Interviewer: What surface of the target does this binder cover?

Designer: The target is a thiol-disulfide isomerase/thioredoxin from Nitrosomonas. The 65-residue minibinder covers a patch made mostly of loops, including a tryptophan, a cysteine and two prolines in a row. All structures here are predicted, and every verdict on binding is computed from them rather than measured.

Interviewer: The target sequence is: MKRITILISIILSLFSTVSHAEHLDQTSSSCHLTTLDGSSTYDLQELKGKVVYMDFWASWCPPCAKSFPFLNQLNSDLKDKGLHVIGVNLDEKIADAQDFLAKHPAGFSIVADPSKQCAKGLEVMAMPTSYLIDRQGNIRHVHQGFLPGESEKLRALITQLVMEP

The starting binder is: DDNDSKRYHIAYRNERKGMYYFFDVPEEDKDELLALLRLADEIDYDEHERRLDDFQERMKRKRRR

This is the structural model for those sequences.
Amino acid sequence: MKRITILISIILSLFSTVSHAEHLDQTSSSCHLTTLDGSSTYDLQELKGKVVYMDFWASWCPPCAKSFPFLNQLNSDLKDKGLHVIGVNLDEKIADAQDFLAKHPAGFSIVADPSKQCAKGLEVMAMPTSYLIDRQGNIRHVHQGFLPGESEKLRALITQLVMEP
Amino acid sequence: DDNDSKRYHIAYRNERKGMYYFFDVPEEDKDELLALLRLADEIDYDEHERRLDDFQERMKRKRRR
């Protein structure tokens, strides 16, 4: 007499945590940034582990000038907490960018997108446009245009991201 | 009325003709503007310019209300 041993199948609860994060293709190869004079590359991959506020601007953009005091204050207040503010210049001529910066000094990093490929890949159409990027490189917020009263909301969001591991 | 509306200041440059546009738009109209700007490479330049001009005129009329 053969006794059939019944294997007890334990039905484990499916602990499926699927995290859906929006990834921007800019983390690949499309953002070839340089110093303003084009002499050296600027590698965004070196900013992994930091919260990044990446602002696109040009000298012909009056609302960009209005946003610079806010960017300077963010940098001053949060740099030591892991925030890195980057101003990406889109001017055709470096002299125009330099003239703008003489009138609107930046205490944060200034870089250039001379090929326009970073702006194109991110679909930057309007200025100013800013990307808030968490420590893992995920884009958490896209801010388009300048709104005079929005500084407090935007700072609160940035502070929240800085507090994340 | 729109007294508590926040207004976005947005600059745009059309790359084909080098034309500059400066918008002062209520928050509720920002997404329409951005969608319109996204059409720059998908429709005729003169038609796109007409739609941008029409949008600007509509924003002027809303401001006077």

How do they meet?

Designer: The binder's first strand makes backbone hydrogen bonds from His9 to target Phe146 and from Ala11 to target Met127. Its second strand touches target Trp60 and Pro62, and its first helix lies against target Met125 and Gln144. Each trial alters the best design so far, the template.

Interviewer: What comes of S5E, in a binder loop, with L37M in the first helix?

Designer: The pair gives a better predicted binder and becomes the template. Met37 keeps leucine's contact with target Met125 and also reaches Ala126, while binder His9 gains packing against target Phe146. Neither serine nor glutamate at position 5 has a steady contact. Methionine's reach may help, but neither substitution is tested alone.

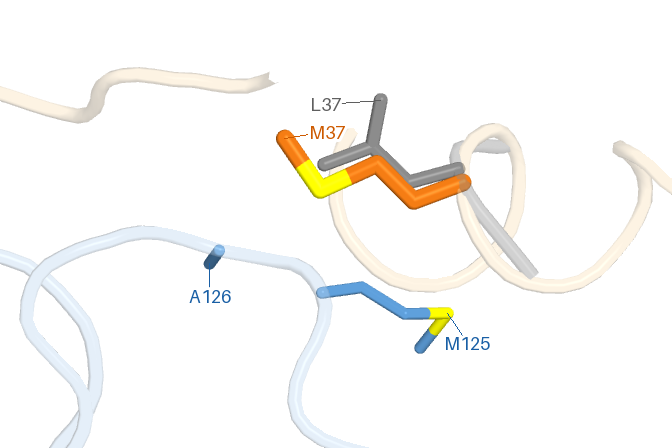
L37M beside target Met125 and Ala126, with the old side chain gray, the new one orange and target residues blue. These views use one predicted model apiece and draw its polar contacts as dashes; the text goes by what most predictions agree on, which may be fewer bonds.

Interviewer: And A11L in the first strand, with L34I in the first helix?

Designer: That is a far poorer predicted binder, with no reliable placement on the target. Binder Ala11 nestles against target Trp60, Cys61 and Pro63, where leucine probably lacks room. Isoleucine could also disturb the contact of binder Leu34 with target Gln144.

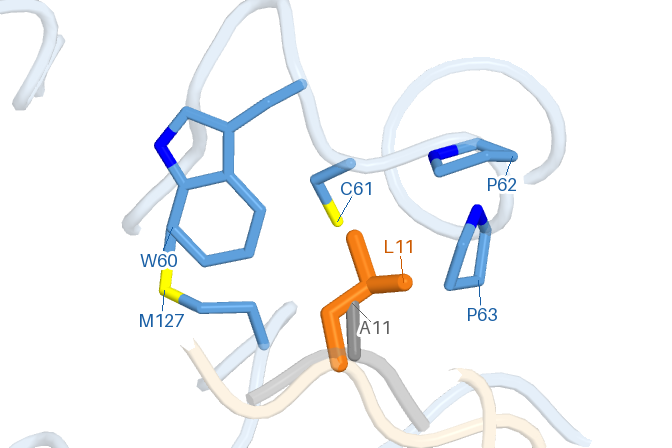
A11L laid onto the template's pose, with target Trp60, Cys61, Pro62, Pro63 and Met127.

Interviewer: What about two arginines in the first strand, H9R and A11R?

Designer: They make a far poorer predicted binder, which sits differently. In the template, His9 touches target Pro63 and Phe146 and hydrogen-bonds to Lys66. Arg9 has no lasting contact, and Arg11 keeps only target Trp60. Both backbone bonds disappear, suggesting that these long, charged side chains keep the strand from seating.

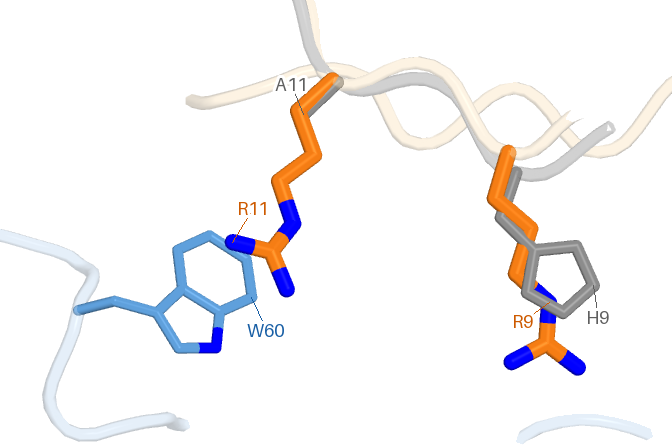
H9R and A11R near target Trp60, with the old binder laid onto the new pose.

Interviewer: How do I10V and A11W fare in that strand?

Designer: The result is a much poorer predicted binder, in an altered pose. Val10 loses isoleucine's contacts with target Ala126 and Gly145. Trp11 touches target Trp60, Ala126 and Met127 but lacks the backbone bond, so its bulk may displace the strand.

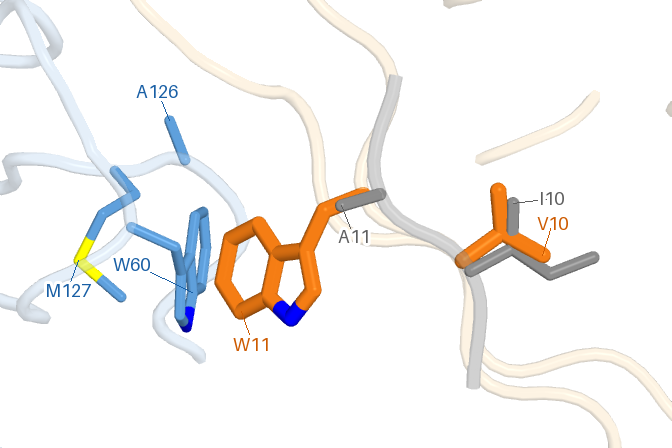
A11W and I10V with target Trp60, Ala126 and Met127, the old binder laid onto the new pose.

Interviewer: What does L34K do alone?

Designer: It yields a poorer predicted binder. Lysine only grazes target Gln144, where leucine rests against it. Binder His9 loses its bond to target Lys66 and its packing on Phe146, and binder Ala11 loses target Trp60. New hydrogen bonds from binder Glu5 and Tyr8 to the target backbone apparently do not compensate.

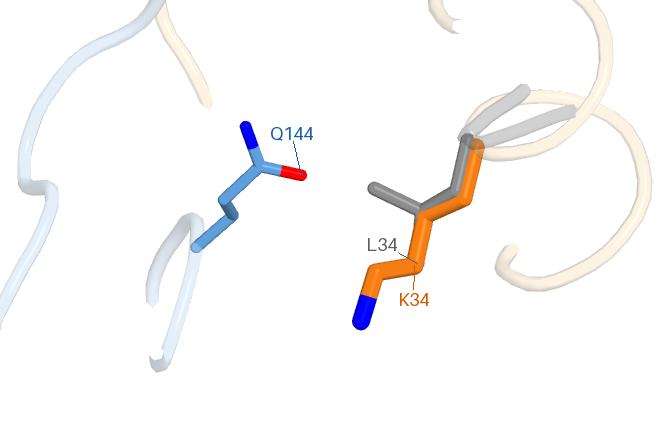
L34K beside target Gln144, with the old binder laid onto the new pose.

Interviewer: And two valines, H9V and I10V?

Designer: This variant is a far poorer predicted binder and cannot be placed with confidence. Valine suits strands, but it cannot replace histidine's ring or its hydrogen bond to target Lys66. Shortening binder Ile10 may also cost packing against target Ala126 and Gly145.

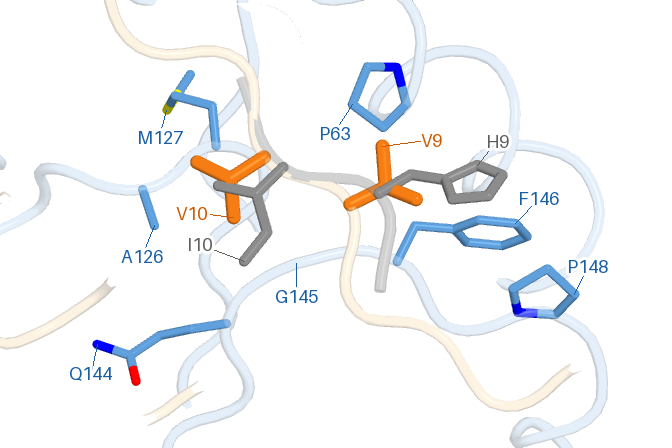
H9V and I10V laid onto the template's pose, near target Pro63, Ala126, Gly145 and Phe146.

Interviewer: What does L34Y do alone?

Designer: It yields a better predicted binder, and Tyr34 joins the template. The ring keeps the contact with target Gln144 and extends to Ala126, plausibly covering this surface more fully than leucine. The gain comes even though binder Ile10 loses its contacts with target Ala126 and Gly145.

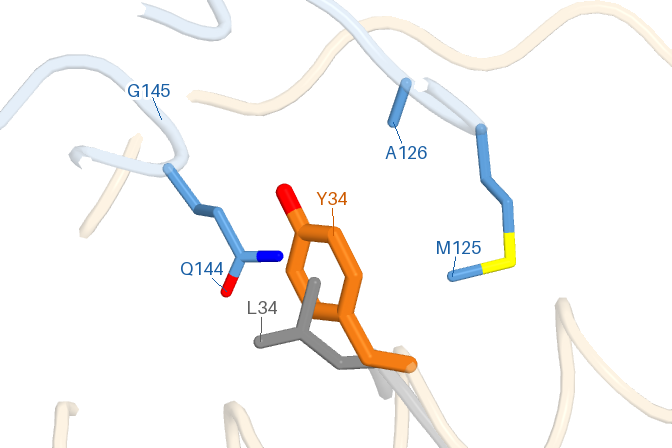
L34Y with target Met125, Ala126, Gln144 and Gly145.

Interviewer: How does A11I fare?

Designer: Isoleucine makes a far poorer predicted binder, with no dependable pose. This trial isolates binder position 11. The likely reason is that alanine's methyl group fits against target Trp60, Cys61 and Pro63, while anything bulky holds the backbone away from target Met127.

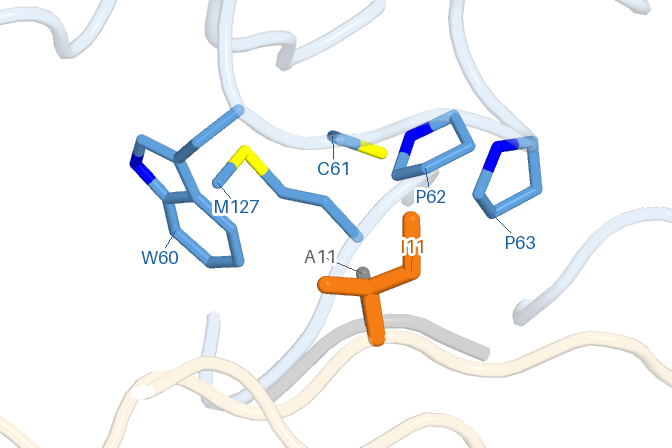
A11I laid onto the template's pose, with target Trp60, Cys61, Pro62, Pro63 and Met127.

Interviewer: What about H9L with E15D, in the loop after the first strand?

Designer: Together they give a much poorer predicted binder, whose placement is uncertain. Leucine's side chain cannot hydrogen-bond to target Lys66, and aspartate retains the negative charge that binder Glu15 holds near target Glu92. Losing histidine is the likelier cause, though the pairing leaves that open.

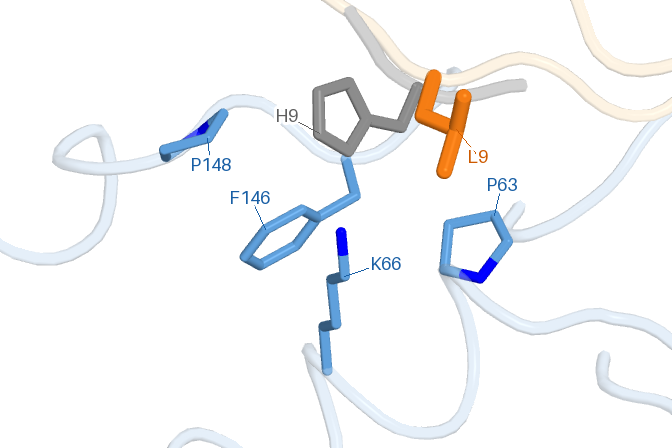
H9L laid onto the template's pose, with target Pro63, Lys66, Phe146 and Pro148.

Interviewer: And Y8I, early in the first strand?

Designer: A poorer predicted binder results. Binder Tyr8 lies over target Gly145 and Leu147, whereas isoleucine touches only Leu147. The effect seems to spread to the helix, since binder Lys30 loses its hydrogen bond to the backbone of target Gln144, and binder Tyr34 loses target Ala126.

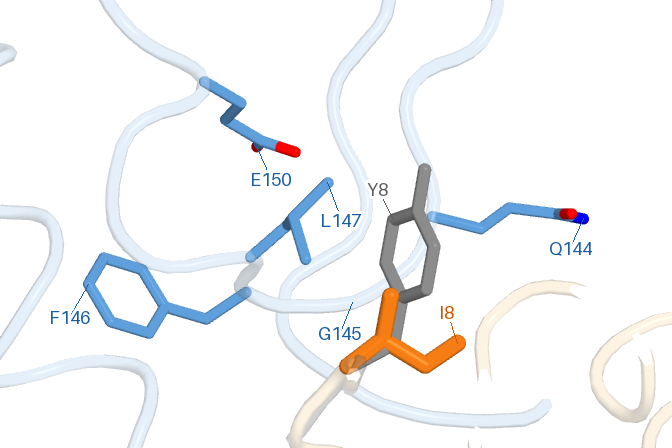
Y8I with target Gln144, Gly145, Phe146, Leu147 and Glu150.

Interviewer: What follows from K6R, in the loop before that strand, with Y34L?

Designer: That combination is a poorer predicted binder. Binder Lys6 rests on target Leu147, while arginine instead sits near target Lys153, a like charge. Leu34 gives up target Ala126, although binder Ile10 regains its old contacts. Undoing L34Y probably explains some of the decline, and repulsion may add to it.

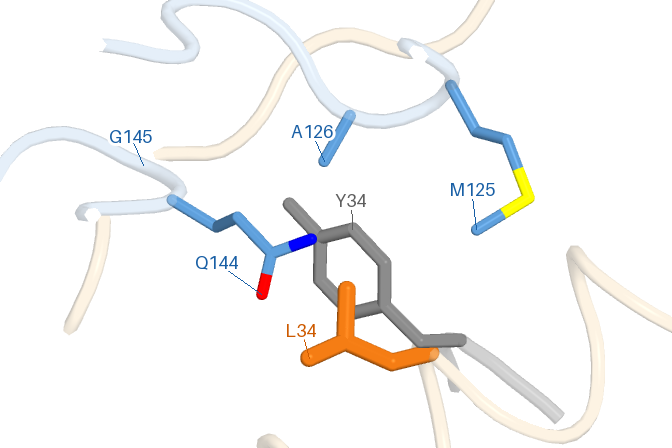
Y34L with target Met125, Ala126, Gln144 and Gly145.

Interviewer: How about K6I with Y12V, in the first strand?

Designer: They produce a far poorer predicted binder that docks differently. In the template, Lys6 meets target Leu147, and Tyr12 brushes target Trp60, Met125 and Ala126. Neither replacement holds a contact. Such light contacts hardly explain so large a drop; perhaps the tyrosine also supports the binder's fold.

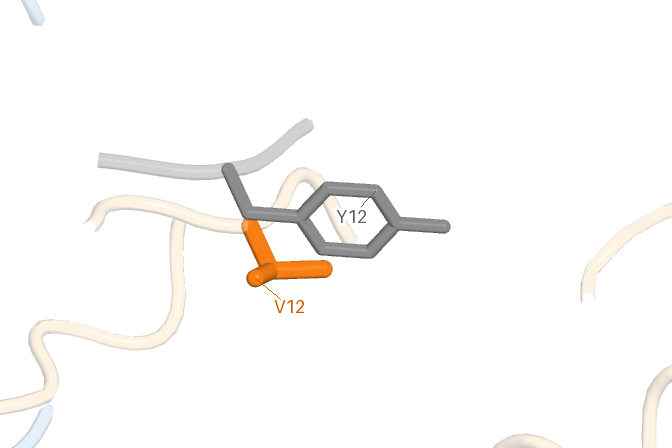
Y12V with the old binder laid onto the new pose and no target residue close enough to draw.

Interviewer: And K6M by itself?

Designer: It is a comparable predicted binder, so the template keeps Lys6. Methionine only skims target Leu147, which suggests that neither lysine's packing there nor its charge is essential.

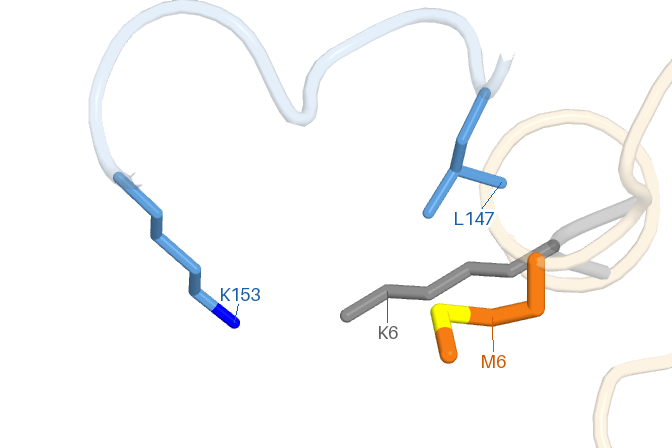
K6M with target Leu147 and Lys153.

Interviewer: What does Y8N do?

Designer: The variant is about as good a predicted binder, and the template stays. Like isoleucine, asparagine keeps target Leu147 and loses Gly145, so that loss alone cannot explain Y8I. The difference may be that asparagine leaves the binder's helix contacts intact.

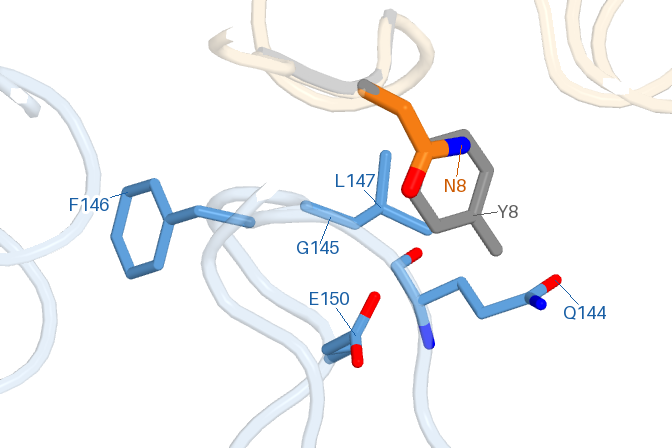
Y8N with target Gln144, Gly145, Phe146, Leu147 and Glu150.

Interviewer: What about R13W in the first strand, with Y34L?

Designer: This is a far poorer predicted binder, without a trustworthy pose. In the template, Arg13 lies against target Trp60 and forms a salt bridge with Glu92, despite the nearby positive charge of target Lys116. Tryptophan cannot form that bridge, and leucine lacks the reach of binder Tyr34. Both losses may contribute.

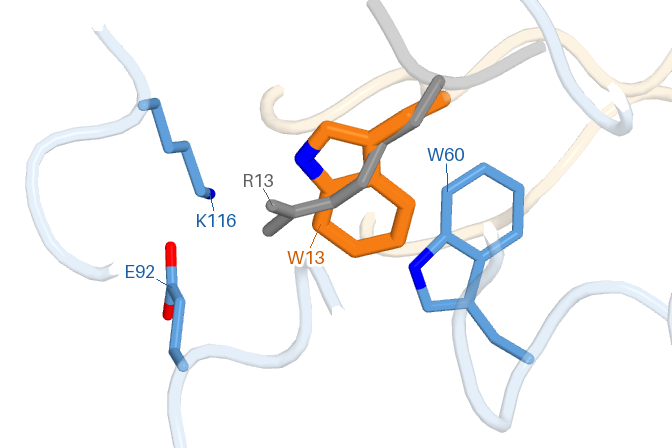
R13W laid onto the template's pose, with target Trp60, Glu92 and Lys116.

Interviewer: And M37L with Y45A, in the second helix?

Designer: The pair makes a better predicted binder and is carried forward. Leu37 keeps target Met125 but lets go of Ala126, against which binder Tyr12 now settles. Position 45 has no steady target contact before or after. The contacts do not clearly explain the gain, and neither substitution can be credited alone.

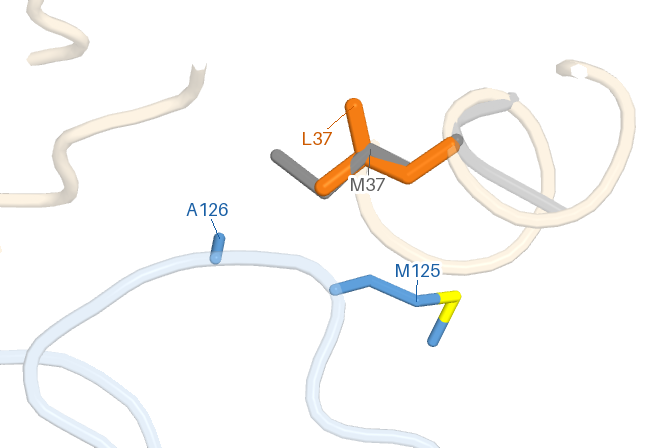
M37L with target Met125 and Ala126.

Interviewer: Which design comes out best overall?

Designer: That one, which differs from the start by S5E, L34Y and Y45A. It is a far better predicted binder than the start, with a confidently modelled interface. Its sequence is: DDNDEKRYHIAYRNERKGMYYFFDVPEEDKDELYALLRLADEIDADEHERRLDDFQERMKRKRRR

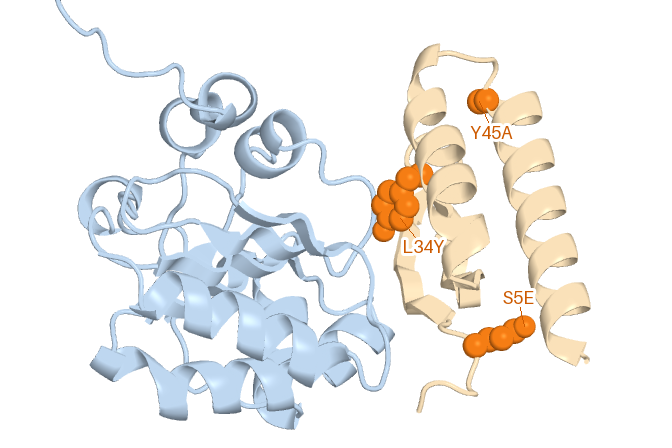
The final complex, with the target pale blue, the binder pale orange and side chains that differ from the start as orange spheres.

Interviewer: So what does this target want from a binder?

Designer: The predictions favor a strand lying close enough to bond with the backbones of target Met127 and Phe146. That goes with a small alanine at binder position 11 and a histidine at 9, which offers both ring packing and a hydrogen bond to target Lys66. Binder Tyr12 covers target Met125 and Ala126, binder Arg13 and Tyr20 meet target Trp60, and binder Phe22 meets target Pro62.

On the helix, they favor tyrosine at 34 over leucine or lysine, spanning target Ala126 and Gln144. Leucine or methionine at 37 can cover target Met125, while binder Lys30 bonds to target Gln144 and binder Arg38 pairs with target Glu123. Position 6 tolerates methionine, and position 8 accepts asparagine but not isoleucine.

Above all, the predictions argue against bulk at binder position 11. They also favor keeping His9, Tyr12 and Arg13, though each of those is only ever replaced alongside another substitution.